Minibinder variants against the Trichococcus ComK regulator YlbF/YmcA

The target was the control of competence regulator ComK, YlbF/YmcA, from Trichococcus.

Target sequence: MNEQQNIKEPIVNEELDKMIELLKGHETILRYQRMEKVVAQNSTLEKLVEDIKKKQKEAAAFEYYAKPLAAKKIADELAALNRQLKENITVQQYRDALWDANEILENTVVIIQNEVDAVTNKEDTGSNK

Starting binder sequence: MSREERKLVRILERKQKKYEKEAEKALKKAENSKLGDGRTYEYVYKNNLLAAKLYYLEAEKVR

Backbone model:
Amino acid sequence: MNEQQNIKEPIVNEELDKMIELLKGHETILRYQRMEKVVAQNSTLEKLVEDIKKKQKEAAAFEYYAKPLAAKKIADELAALNRQLKENITVQQYRDALWDANEILENTVVIIQNEVDAVTNKEDTGSNK
Amino acid sequence: MSREERKLVRILERKQKKYEKEAEKALKKAENSKLGDGRTYEYVYKNNLLAAKLYYLEAEKVR
């Protein structure tokens, strides 16, 4: 009786939705999302990232056109900019939040992937092979 | 297909599309990632895409 109700689509869908909503409301995921907003609103970091992107593009161009002295100068400037980024306390806090979020999200991927596999391999009683 | 089955398919497709939209948002964020957060957004993308796939498969069973 109860197992027949669990086999029907509404019950399976409800448990998936509950897990996804619990994930969205998880304190670790919320902390990551708050830090993303803090980073996005930080104009100093935005400018730094944009400067790094521009210099990466310039370095690739100088390497392509065989101008190694100019490419080395840009590489040294990039190293200084990347150091500023790595040493920024907001960036460090954001990366810590990312690390924690990655662990939870990766575990959730495994769980949902296993459910997808179970649904797609349901007829493994041998009647299909 | 009965009226109840058509209503169920509509609900399942709406949930599928909701998760597909969240997956698209995550993919765009992964493309803009410059602070080492690309992998995090790829996991978010994968979670939502798999959830959408489950709803798609459930809807196909009803159809």

Every structure and binding outcome here came from computation, and none was measured.

If I had to sum up the predicted effect of binder edit K53D in a word, it would be worse, and by a wide margin against the starting design, which served as the reference. Binder K53, in helix 2, had rested against target V116. With aspartate there, the binder could not be placed reliably. A short, acidic side chain probably could not replace the nonpolar stem of lysine against valine. The edit was dropped.

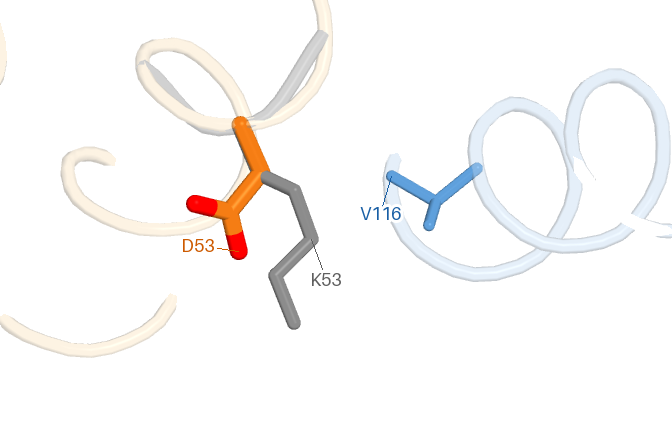
K53D is overlaid on the reference pose, with the old side chain in gray, the new one in orange and target V116 in blue. These views use one predicted model apiece and draw its polar contacts as dashes; the description keeps to bonds found in a majority of the models.

G36S in the binder greatly weakened predicted binding and was not kept. Binder G36 sat in the loop between the helices with no consistent target contact, and the variant had no dependable bound arrangement. Contacts did not explain the loss, though the loop may need a backbone shape that glycine adopts more easily.

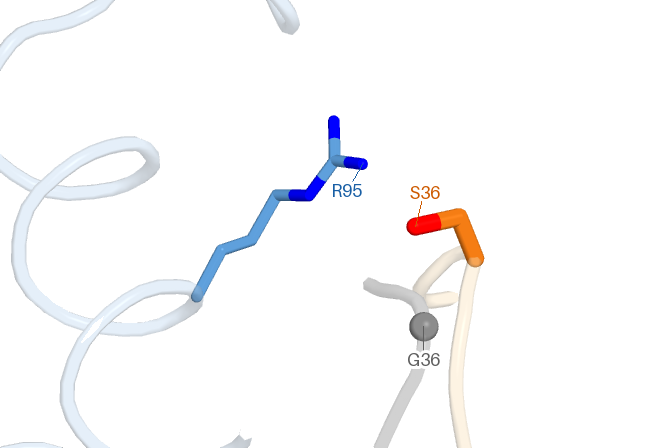
G36S is overlaid on the reference pose beside target R95.

The E58L variant was expected to bind much less tightly than the reference. Binder E58, in helix 2, had only grazed target N13 and V119, yet the leucine version yielded no trustworthy complex. Such marginal contacts did not account for so large a drop. The reference stood.

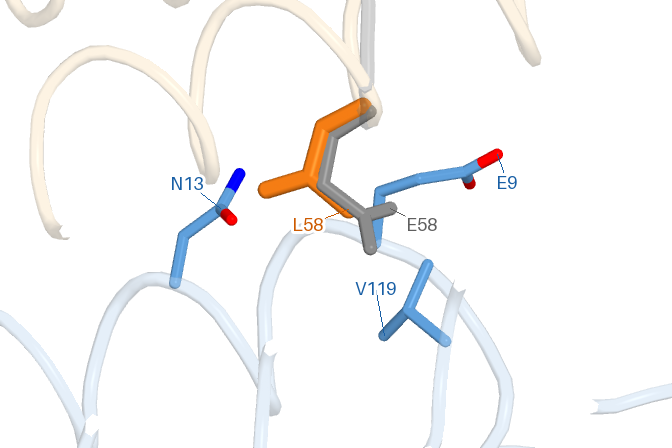
E58L is overlaid on the reference pose with target E9, N13 and V119.

In a word, the prediction for L35V was worse, and severely so. Binder L35 had reached from the loop into a hydrophobic patch of target V39, V49, L85 and Y94. With valine, the binder's position became uncertain. Valine is shorter and branches next to the backbone, so it may have fallen short of the patch or strained the loop. Leucine stayed.

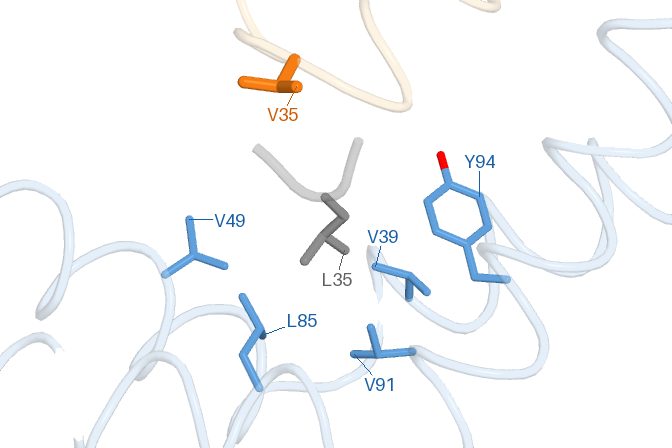
L35V is overlaid on the reference pose among target V39, V49, L85, V91 and Y94.

T40Y in the binder greatly strengthened predicted binding. Binder T40, in helix 2, had touched target Y32 and L98 and hydrogen-bonded to target N102 through both side chain and backbone. Tyrosine gave up the side-chain bond, kept the rest and extended to target A101 and L105, while binder Y41 lost its contact with target Y32. The large ring probably filled a mostly nonpolar surface that threonine had left partly uncovered. This variant became the reference.

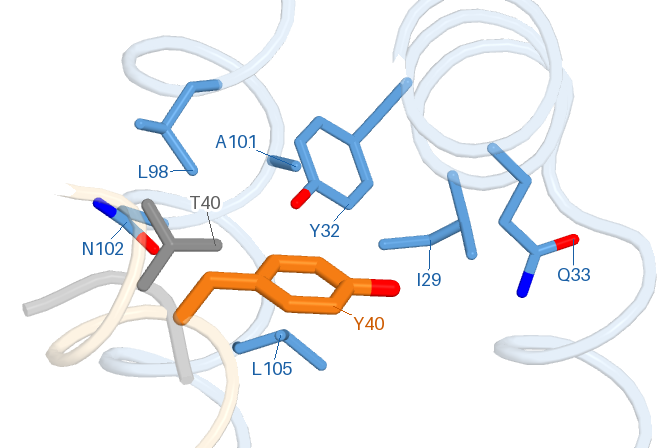
T40Y is shown with target Y32, L98, A101, N102 and L105.

The E58L variant, now built on T40Y, was expected to bind less tightly than the reference. Where glutamate had only brushed target N13, leucine lay against target E9 and V119. Binder L54 and K61 also gained contact with target V119, but binder L50 lost target V116 and binder L54 lost target L16. The new packing near the end of helix 2 may have come at the expense of a better fit in its middle. The edit was dropped.

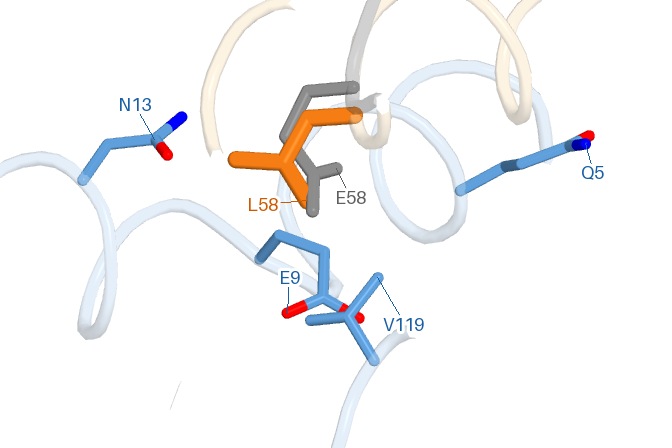
E58L is shown with target Q5, E9, N13 and V119.

My one word for the predicted effect of Y43L would be better. In the reference, binder Y43 in helix 2 had lain across target N102, L105, E106 and V109, with a hydrogen bond to E106. Leucine lost that bond and the V109 contact but kept the others. Binder R39 gained a salt bridge with target E106, while binder N47 lost touch with target I112. The smaller side chain may have freed the glutamate to pair with arginine while still covering target L105. Y43L was carried forward with T40Y.

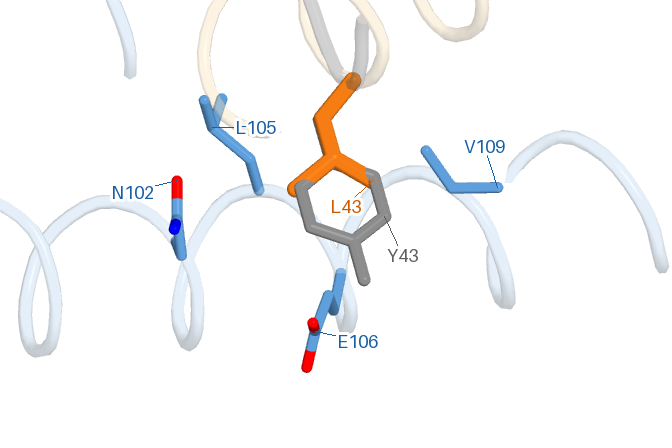
Y43L is shown with target N102, L105, E106 and V109.

D37N in the binder strengthened modelled binding. Binder D37, in the loop, had hydrogen-bonded to target Y32 but sat close to the like charge of target E36. Asparagine bonded to both and also touched target L98. Binder Y40 regained its backbone hydrogen bond to target N102, and binder N47 its contact with target I112. Replacing the carboxylate with a neutral amide of similar size probably turned a repulsion into an attraction. The reference became D37N/T40Y/Y43L.

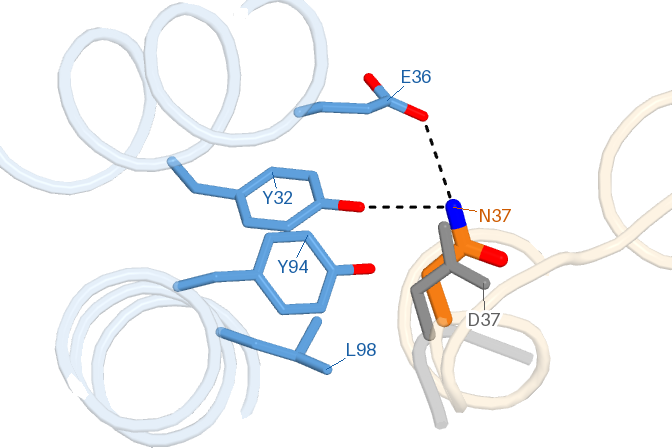
D37N is shown with target Y32, E36, Y94 and L98.

The L50F variant was expected to bind about as well as the reference. Binder L50, midway along helix 2, had met target I112, Q113 and V116, and phenylalanine traded V116 for target V109. Binder L35 picked up target A40, but binder K34 lost its backbone hydrogen bond to target Y94 and binder R39 its packing against target E106. The ring seemed to redistribute contacts without improving the fit, and it was not kept.

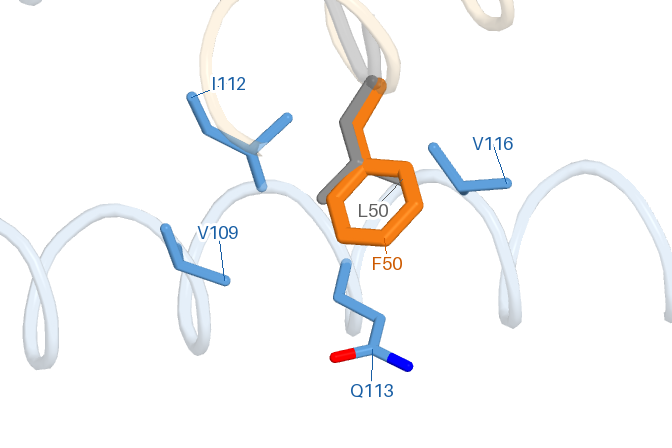
L50F is shown with target V109, I112, Q113 and V116.

Summed up in a word, Y40F was predicted to be neutral. Phenylalanine preserved the packing against target Y32, L98, A101 and L105 and the backbone bond to target N102. It added target I29, while binder N47 lost target I112. This suggested that the gain from T40Y had come from the ring, with little owed to the hydroxyl. Tyrosine stayed.

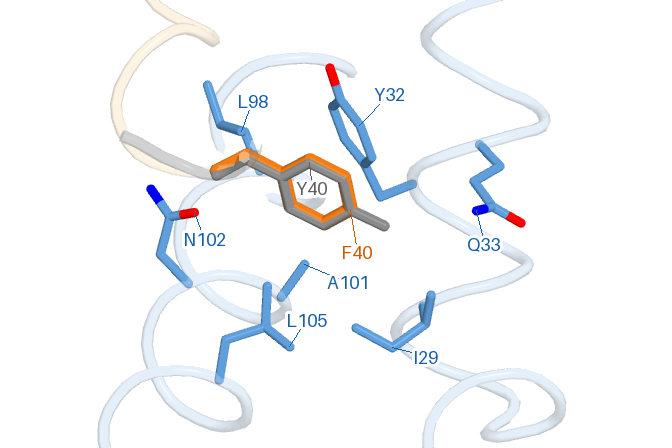
Y40F is shown with target I29, Y32, L98, A101, N102 and L105.

L43M in the binder left computed binding about where it was. Methionine touched target L105 and E106, as leucine had, but exchanged target N102 for V109. Binder R39 no longer packed against target E106, and binder N47 lost its hydrogen bond to the backbone of target L105. Either aliphatic side chain appeared to suit this site, and leucine was retained.

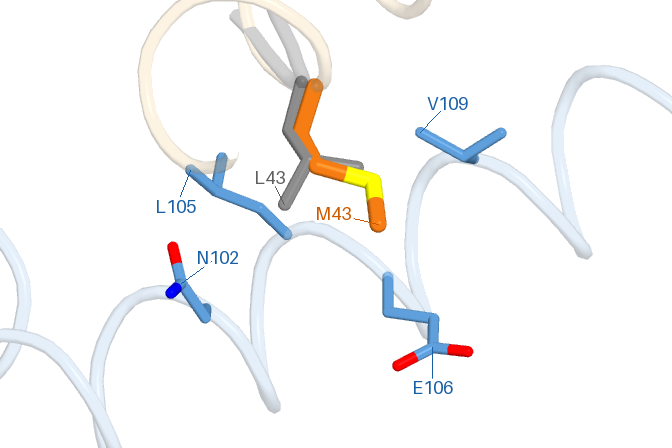
L43M is shown with target N102, L105, E106 and V109.

The K18R variant was expected to bind about as tightly as the reference. Binder K18, in helix 1, had formed a salt bridge with target E21 in the starting design but had no lasting target contact in the current reference. Arginine made none either, which probably explained why exchanging these positive side chains mattered little. The reference was unchanged.

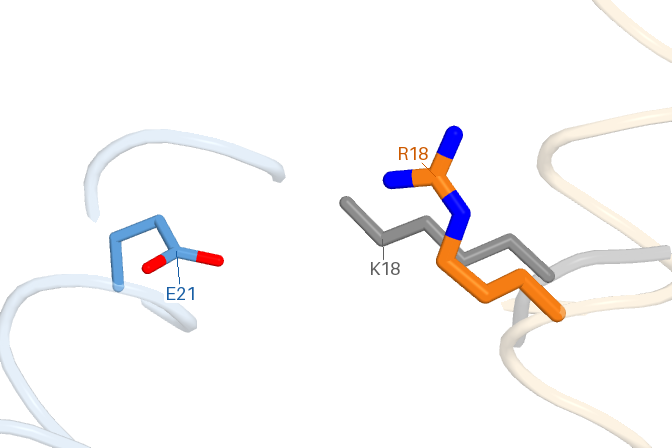
K18R is shown with target E21.

If I had to give the L35M prediction one word, it would be neutral. Binder L35 had nestled against target V39, V49 and Y94. Methionine lost V49, added target E36 and A40, and made a backbone hydrogen bond to target Y94. Meanwhile, the backbone bonds from binder K34 to target Y94 and from binder Y40 to target N102 disappeared, as did the packing of binder R39 against target E106. Set beside L35V, this suggested that the patch needs a hydrophobic side chain with enough reach, although valine was tried on a different reference. The edit was not kept.

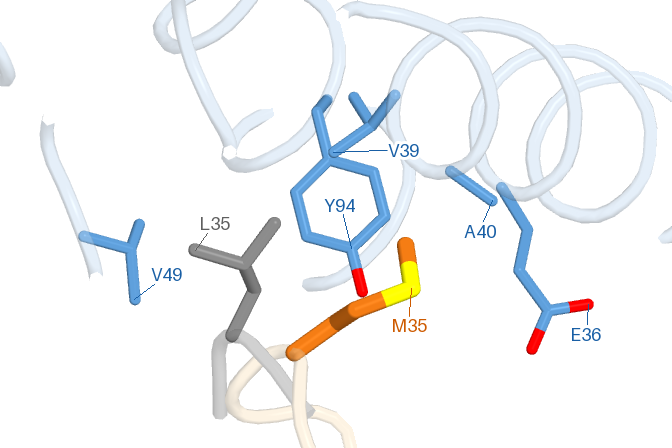
L35M is shown with target E36, V39, A40, V49 and Y94.

E58A in the binder left predicted binding essentially unchanged. Binder E58 had only skimmed target E9, P10 and N13, and alanine made no persistent contact. Binder N37 lost target L98, and binder N47 lost target I112. Glutamate thus appeared dispensable here, hinting that the E58L losses on earlier references had come from adding leucine rather than removing the charge. The reference stood.

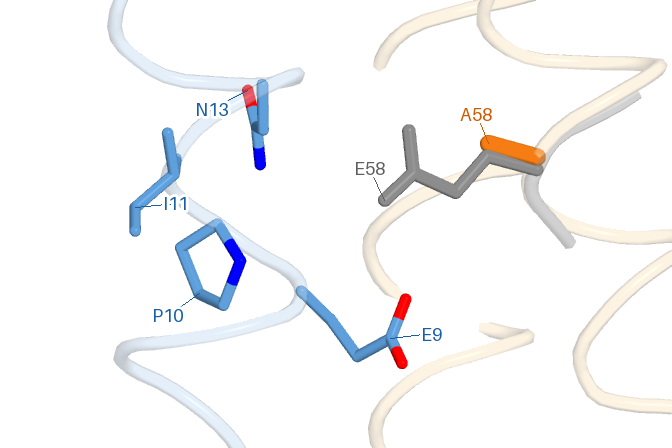
E58A is shown with target E9, P10, I11 and N13.

The L54N variant was expected to hold the target about as well as the reference. Binder L54, in helix 2, had sat against target L16, E115 and V116, and asparagine kept only L16. Binder E58 gained target V119, while binder L35 lost target V39 and V49 and binder K34 lost its backbone bond to target Y94. The contacts did not explain why these losses cost so little. Leucine was retained.

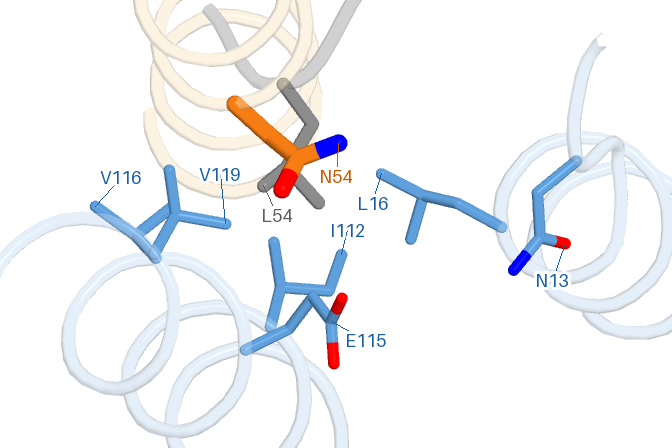
L54N is shown with target L16, E115, V116 and V119.

For L54D, the prediction in a word was worse, and by a long way. Leucine had contacted target L16, E115 and V116, whereas the aspartate variant gave no reliable bound structure. Since the similarly sized asparagine was tolerated, charge was the likely cause: a carboxylate would be costly to bury among nonpolar residues and would be repelled by target E115. The edit was dropped.

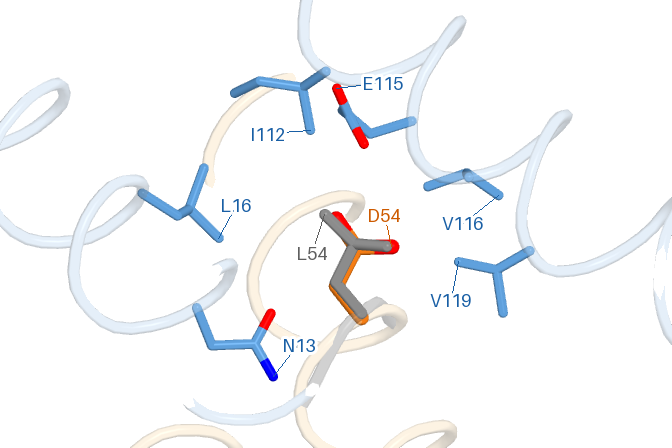
L54D is overlaid on the reference pose with target L16, I112, E115 and V116.

The best design overall was D37N/T40Y/Y43L, which had a confidently modelled interface and was predicted to bind far better than the start.

Final binder sequence: MSREERKLVRILERKQKKYEKEAEKALKKAENSKLGNGRYYELVYKNNLLAAKLYYLEAEKVR

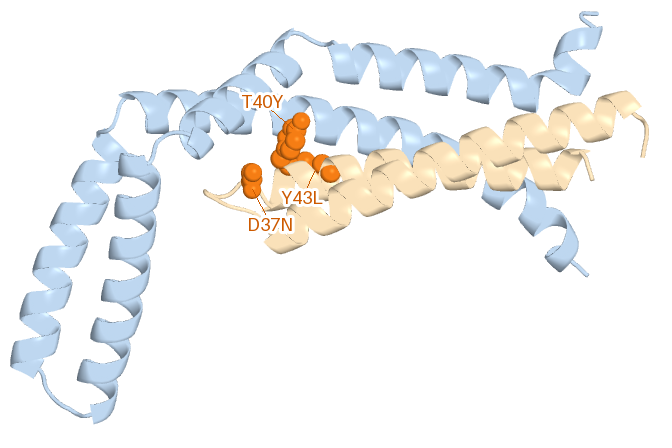
The whole final complex is shown with the target in pale blue, the binder in pale orange and the side chains changed by D37N/T40Y/Y43L as orange spheres.

The predictions favor a binder that lays helix 2 along the target's largely nonpolar stretch from L98 to V119. The clearest preference is for an aromatic ring, tyrosine or phenylalanine, at binder position 40, against target Y32, L98, A101 and L105. They also favor leucine or methionine over tyrosine at binder position 43, and a neutral hydrogen-bonding amide at binder position 37, beside target E36. In the binder loop they favor a long hydrophobic side chain at 35 and glycine at 36. Further along helix 2, position 50 accepts leucine or phenylalanine, 53 suits lysine, and 54 accepts leucine or asparagine. Binder K15, Y19 and Y55 make polar contacts with target D17, and binder N47 bonds to the target backbone, but no edit tested their importance.

The predictions disfavor aspartate at binder positions 37, 53 and 54 and leucine at 58, along with valine at 35 and serine at 36, both tried only on the starting design.